# Tuning a nanobody against a CUB domain-containing protein

Target sequence: LWLSINCNVVLTEAQGDFTSPCYPQKYPNSHTCKWTMQAPTGFIIQLSFLDFELEEAQDCMYDRVVVNTGSTESKFCGLTARGLTLNSTRNVMEVSFISDFSIQKKGFTVSFQHDLKQAVGMLL

Starting nanobody (VHH, 115 residues): QVQLQESGGGLVQAGGSLRLSCAASGSISSNYVTTWYRQAPGKQREWVATMQSSGRTYYASSVEGRFTLSRDNAKNTVYLQMNSLKPEDTAVYYCNLLDNGRDYWGQGTQVTVSS

Folding the sequences together gives this model.
């Protein structure tokens, strides 16, 4: 019986940062983390992947980062999120990191902030 | 176009100090990441230290406690203060700047630590 390393973090500050474990050294295998960013009602969350490198694979089936913006869920591996900025649709954004049992890379570092949500019509 | 200028290298006796500078010119965002690497003759390039745009810093175990990153935002310059230098720190030091998914590299600056 083996143990996976898990973490769950809720972040409520108006701006902050987080990284994959050990960034910028290679991240550990068999690791799962989830960061839930929560803002006050009326705000959204803007998140930027300032650096990003995971094992590249078809459909990101091995190591991956999953970002839930409220309306979409996007999966990233390889270098695909490097330099990318994402906005949540409401006041919550979730980022999950999953590594499998082999092949480790630098990982990622993120900055995030709360932005005041613009008036949103039903078409937005 | 972004250009990087490293400076501050030189010859110093063991136990001494040097401060390296990595100055960026051109159009860069407020969210760049700066990393120092070094490469000694006949060896692979090794990671030394990284500063995230938030100001959070990370250090290789071989330099932690001796090297310190700092930043002057008005000048878009990151400094590497190197104290308690050892002959093993002798290398060419390279600055990398990562901005909007693009890497920029300096030419390198030589640091030589004599015993």

The target was a CUB domain-containing protein from Ovalentaria, and the sequence shown may be just one domain of it. Residues are numbered sequentially along each chain, not by an antibody scheme. All structures and binding effects here were inferred by computation, and none was measured.

The site spanned target strands carrying Asp17, Thr19, Leu50, Asp51 and Thr109 to Ser111, along with loops carrying Pro24, Gln25 and Arg82. In the starting model, the binder's CDR1 rested on Leu50, its CDR2 reached from Leu50 across Thr109 to Asp17, Thr19 and Pro24, and its CDR3 met Asp51 and Arg82. Trp47 of the binder's framework lay against target Pro24 and Gln25.

Each variant was made from, and compared with, the best design so far, called the reference. All edits were in the binder.

## 1. p.Asn31Asp

With p.Asn31Asp in CDR1, predicted binding was far weaker. Asn31 had rested against target Leu50, but the variant had no reliably modelled complex. Aspartate is nearly the same shape as asparagine, so the likely cost was placing a charge beside a hydrophobic side chain.

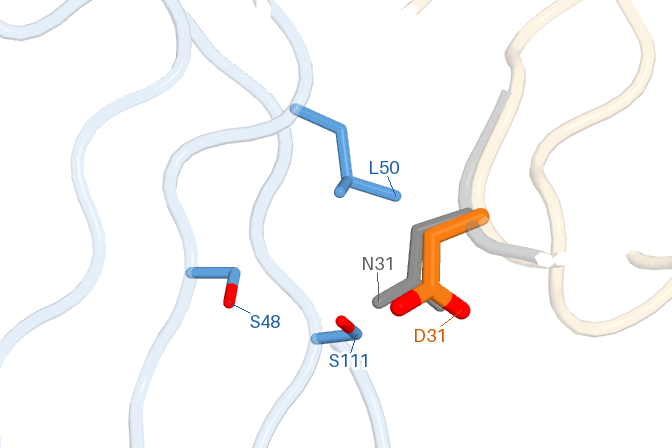
The p.Asn31Asp edit, with the old side chain in gray, the new one in orange, and target Ser48, Leu50 and Ser111 in blue. These views use one predicted model apiece and draw its polar contacts as dashes; the text follows the consensus of the predictions, so the two can differ.

## 2. p.Val33Tyr

The CDR1 edit p.Val33Tyr ranked far worse than the reference. Valine had given target Leu50 a compact hydrophobic partner, and with tyrosine the binder could not be placed with confidence. The much larger ring may not have fitted in that space.

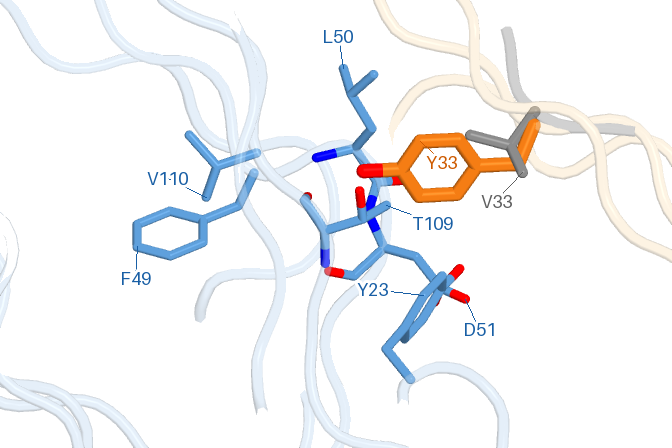
The p.Val33Tyr variant laid onto the reference pose, with target residues including Leu50, Asp51 and Thr109.

## 3. p.Ser53Thr

Predicted affinity fell sharply with p.Ser53Thr in CDR2. Ser53 had only grazed target Leu50 and Ser111, yet adding a methyl group left the binding mode uncertain. Such light contacts do not explain so large a loss, though branching near the backbone might have disturbed the loop.

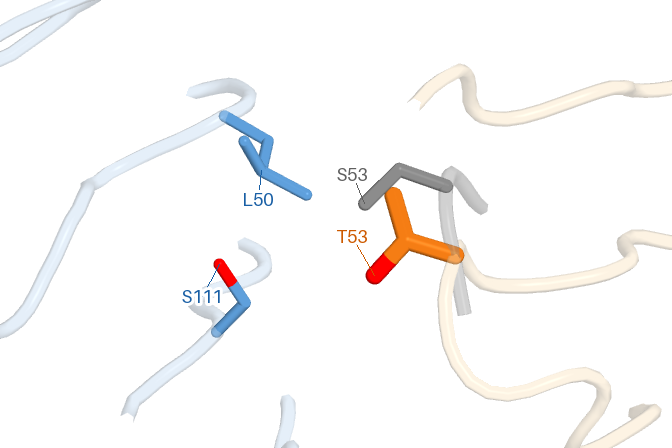
The p.Ser53Thr edit beside target Leu50 and Ser111.

## 4. p.Ser53Val

At the same position, p.Ser53Val was expected to hurt. A hydrophobic group might seem a good neighbor for target Leu50, but no dependable arrangement of the complex emerged. Valine and threonine both branch at the beta carbon, and threonine keeps a hydroxyl, so shape was a more plausible shared problem than polarity.

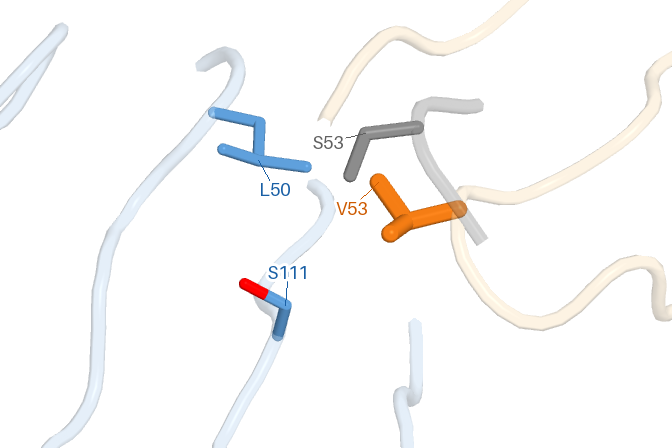
The p.Ser53Val edit beside target Leu50 and Ser111.

## 5. p.Tyr58Trp

With p.Tyr58Trp in CDR2, predicted binding was far stronger. Tyrosine had lain against target Thr19 and Pro24, and tryptophan kept both contacts while also reaching Tyr23. Proline and aromatic rings make good partners for an indole, whose broader face probably covered this patch more fully. This variant became the reference, and Trp58 was carried forward.

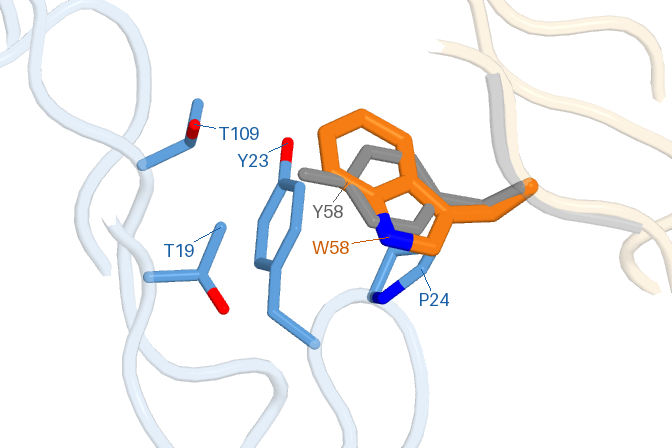
The p.Tyr58Trp edit with target Thr19, Tyr23, Pro24 and Thr109.

## 6. p.Trp58Ser

The p.Trp58Ser variant was expected to be a much weaker binder. Serine only brushed target Tyr23 and gave up Thr19 and Pro24. Elsewhere, binder Gln52 came off target Leu50, and binder Leu98 came off target Arg82.

Binder Asn31 and the Gly101 backbone gained hydrogen bonds to target Ser111 and Arg82, respectively, and Gln52 settled against target Asp17. These additions apparently could not make up for the lost packing.

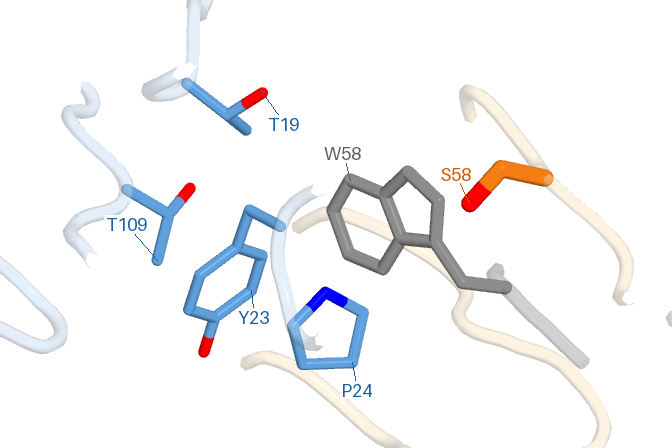
The p.Trp58Ser edit with target Thr19, Tyr23, Pro24 and Thr109.

## 7. p.Gly101Asp

In CDR3, p.Gly101Asp ranked far worse. Gly101 had made only glancing contact with target Arg82 and Gly83, and the variant gave no trustworthy model of the complex. An acid near arginine looks attractive, but glycine allows close approaches and backbone angles that other residues do not, and either may have mattered more.

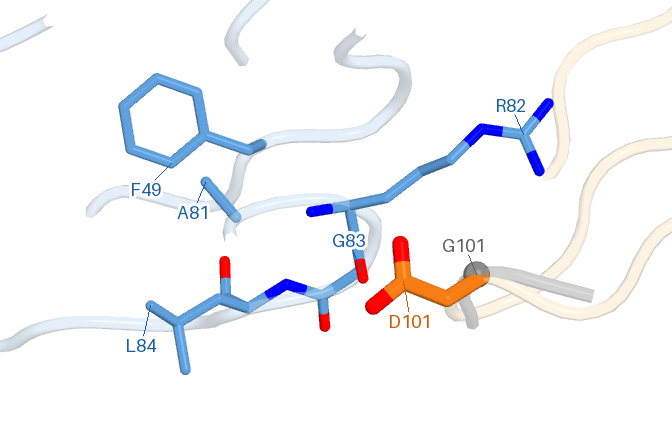
The p.Gly101Asp variant laid onto the reference pose, with target residues including Ala81, Arg82 and Gly83.

## 8. p.Trp58Val

Predicted affinity fell steeply with p.Trp58Val. Of the indole's contacts with target Thr19, Tyr23 and Pro24, only a faint one with Tyr23 remained. As with serine, binder Gln52 and Leu98 lost their packing against target Leu50 and Arg82, respectively. Hydrophobicity alone seemed insufficient without the reach of a large ring.

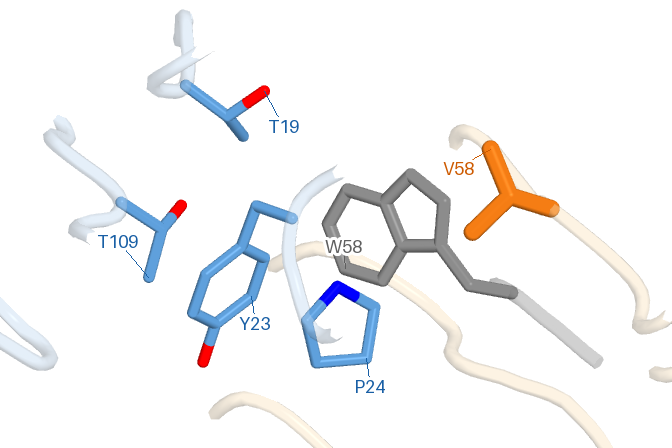
The p.Trp58Val edit with target Thr19, Tyr23, Pro24 and Thr109.

## 9. p.Asn31Asp

Repeated on the Trp58 reference, p.Asn31Asp made predicted binding weaker. This time the complex could be modelled, and aspartate sat against target Leu50 just as asparagine had. The unchanged contact did not account for the loss, although a penalty for partly burying a charge would fit both versions of this edit.

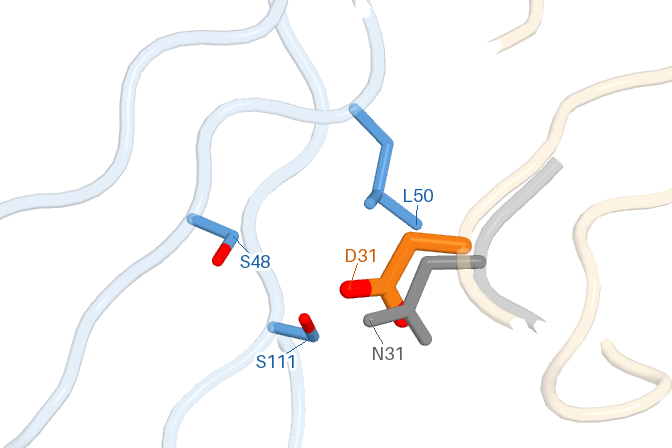
The p.Asn31Asp edit near target Ser48, Leu50 and Ser111.

## 10. p.Asn31Leu

Predicted affinity was essentially unchanged by p.Asn31Leu. Like asparagine, leucine leaned on target Leu50, but the more hydrophobic pairing brought no clear advantage. Tolerance of both neutral residues supported the idea that charge was aspartate's problem. The reference kept Asn31.

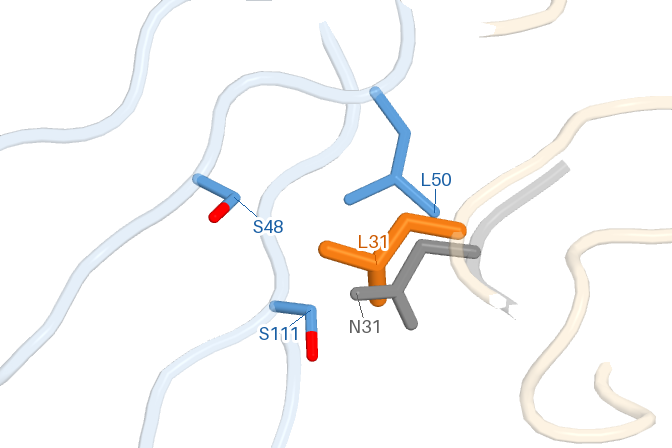
The p.Asn31Leu edit near target Ser48, Leu50 and Ser111.

## 11. p.Asp103Tyr

The CDR3 edit p.Asp103Tyr was expected to hurt badly. Asp103 had formed a salt bridge with target Arg82, and with tyrosine the binder's placement became uncertain. The edit removed a complementary charge and added bulk at once, so either could have been responsible.

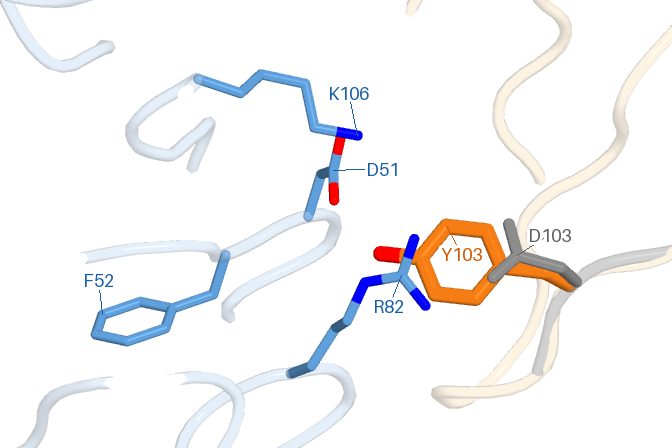
The p.Asp103Tyr variant laid onto the reference pose, with target Asp51, Phe52, Arg82 and Lys106.

## 12. p.Gly101Lys

With p.Gly101Lys, the design ranked far worse. Glycine had skimmed target Arg82 and Gly83, whereas the lysine variant had no convincing bound position. Repulsion from Arg82 was possible, but aspartate had also fared poorly here, which pointed more toward the loss of glycine than the sign of the charge.

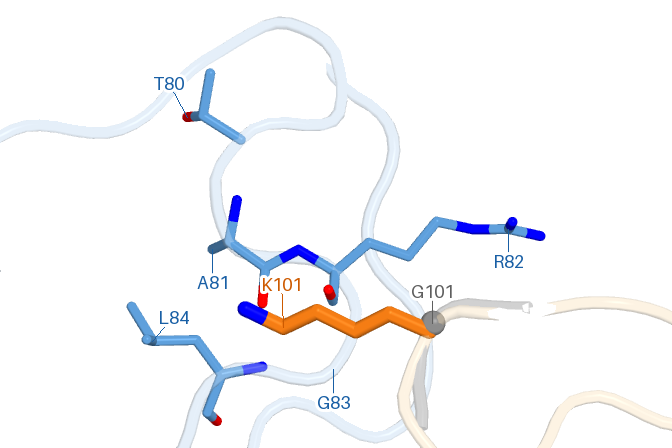
The p.Gly101Lys variant laid onto the reference pose, with target Thr80 through Leu84.

## 13. p.Gln52Ser

Predicted binding was much weaker after p.Gln52Ser in CDR2. Glutamine had packed against target Leu50 and Thr109 while hydrogen bonding to Thr109 and the Val110 backbone. Serine held no consistent contact with the target. Although also polar, it was presumably too short to reach those strands.

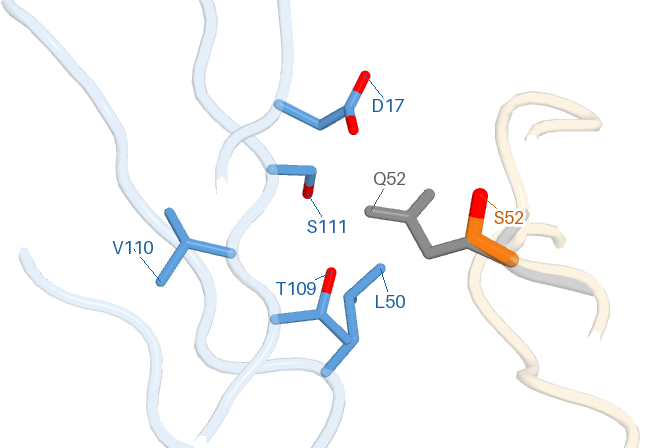
The p.Gln52Ser edit with target Asp17, Leu50, Thr109, Val110 and Ser111.

## 14. p.Asp103Glu

Predicted affinity rose with p.Asp103Glu in CDR3. Aspartate's salt bridge to target Arg82 gave way to a marginal contact from glutamate, while the backbone of binder Gly101 gained a hydrogen bond to that arginine. The longer acid may have let the loop settle differently while keeping a negative charge nearby, though the contacts alone did not show why the trade was favorable. The new reference carried both Trp58 and Glu103.

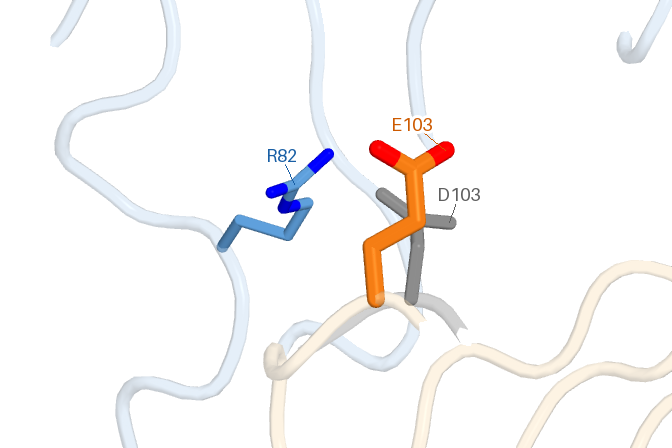
The p.Asp103Glu edit beside target Arg82.

## 15. p.Arg56Tyr

The CDR2 variant p.Arg56Tyr was expected to be a far weaker binder. Arginine's salt bridge with target Asp17 was replaced by slight contact with target Leu3 and Asp17. Binder Asn31 and Gln52 also left target Leu50, and Gly101 lost its bond to target Arg82, although Gln52 gained one to the target's Val110 backbone. The charge pair probably helped hold the wider interface in register.

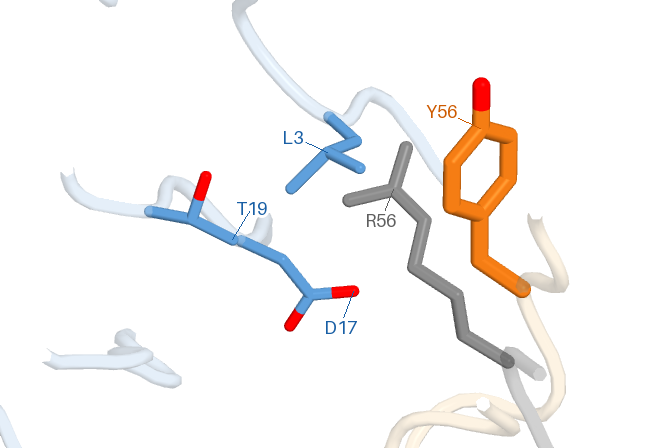
The p.Arg56Tyr edit with target Leu3, Asp17 and Thr19.

## 16. p.Gly101Asp

On the Glu103 reference, p.Gly101Asp again ranked far worse. The backbone hydrogen bond to target Arg82 disappeared, and aspartate scarcely met Arg82 and Gly83. Binder Glu103 gained a salt bridge to Arg82, while binder Ser54 lost its hydrogen bond to target Asp17. Recovering a salt bridge was evidently not enough to offset replacing glycine.

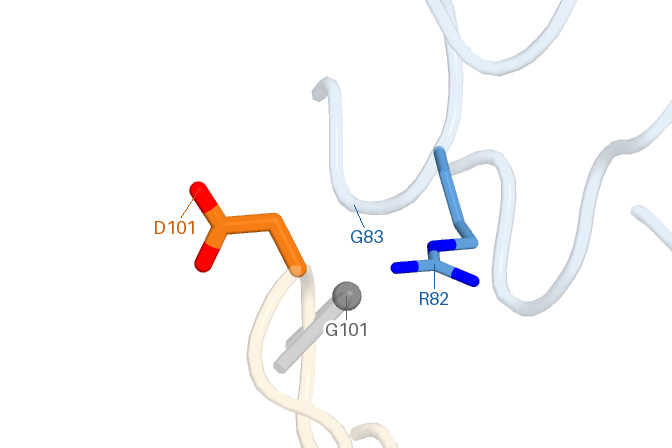
The p.Gly101Asp edit beside target Arg82 and Gly83.

## 17. p.Ser54Asn

In CDR2, p.Ser54Asn left predicted binding about the same. Serine and asparagine can both donate a hydrogen bond, and each made one to target Asp17, which probably explained the tie. Ser54 stayed in the reference.

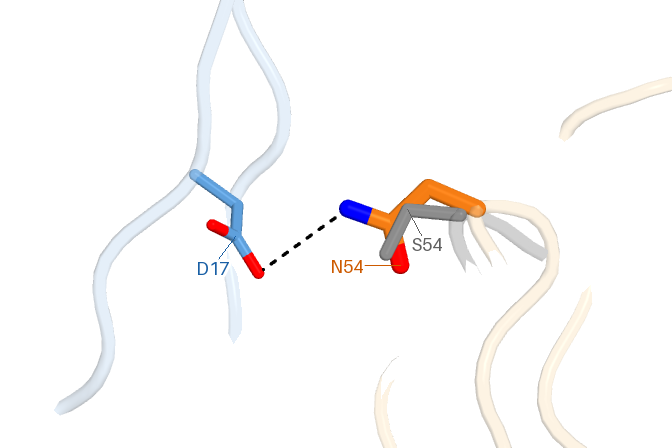
The p.Ser54Asn edit beside target Asp17.

## 18. p.Gly101Trp

Predicted affinity fell a long way with p.Gly101Trp. The indole lay against target Arg82 and Gly83, but the backbone bond to Arg82 was gone. Binder Gln52 and Ser53 gained hydrogen bonds to the target's Val110 backbone and Ser111, respectively. Meanwhile, binder Asn31 and Gln52 lost target Leu50, and Trp58 lost target Pro24. Making room for the ring seemingly shifted the binder off more valuable contacts.

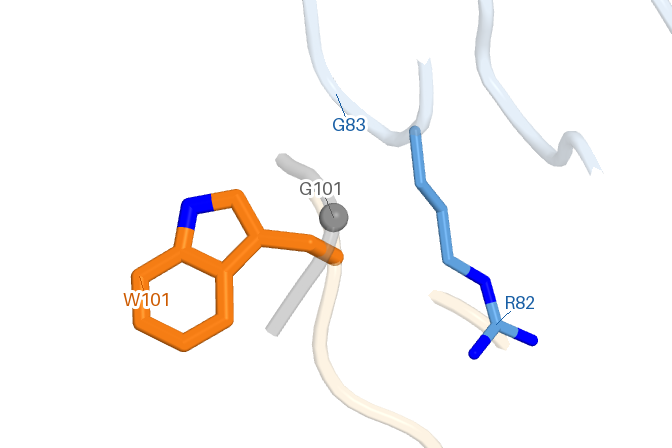
The p.Gly101Trp edit beside target Arg82 and Gly83.

## The final design and what this target wants

The best design was variant 14, which combined p.Tyr58Trp and p.Asp103Glu. It ranked far better than the start, and its interface was predicted with confidence.

Final sequence: QVQLQESGGGLVQAGGSLRLSCAASGSISSNYVTTWYRQAPGKQREWVATMQSSGRTWYASSVEGRFTLSRDNAKNTVYLQMNSLKPEDTAVYYCNLLDNGREYWGQGTQVTVSS

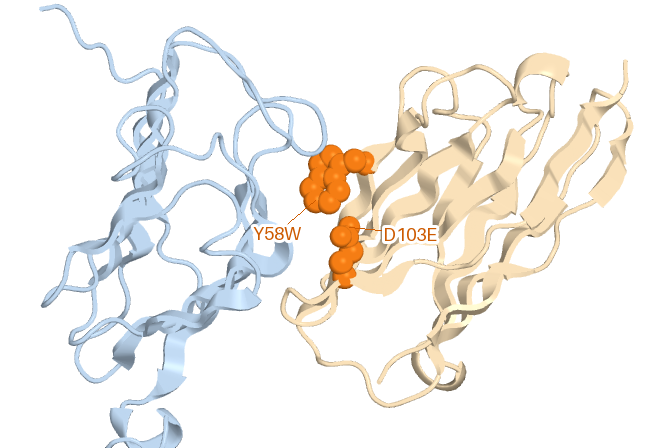
The whole final complex, with the target in pale blue, the binder in pale orange, and the side chains from p.Tyr58Trp and p.Asp103Glu as orange spheres.

The predictions favored a large aromatic at binder position 58 to cover target Thr19, Tyr23 and Pro24, with tryptophan well ahead of tyrosine, valine and serine. Around target Asp17, they favored a polar CDR2: a positive Arg56, a hydrogen bond donor such as serine or asparagine at 54, and Gln52, long enough to reach target Thr109 and Leu50 as well.

Against target Leu50, the models preferred a compact valine at binder position 33 and a neutral residue at 31. Near target Arg82, they preferred glycine at 101, bonding through its backbone, and an acid at 103, with glutamate ahead of aspartate. Binder Trp47 and Leu98 also supplied packing, but were never varied.

The predictions argued against shrinking binder residues 52 or 58, putting tyrosine at 33, 56 or 103, placing an acid at 31, or branching at 53. Every replacement tried for Gly101, whether acidic, basic or aromatic, was expected to hurt greatly, even when it made new contacts.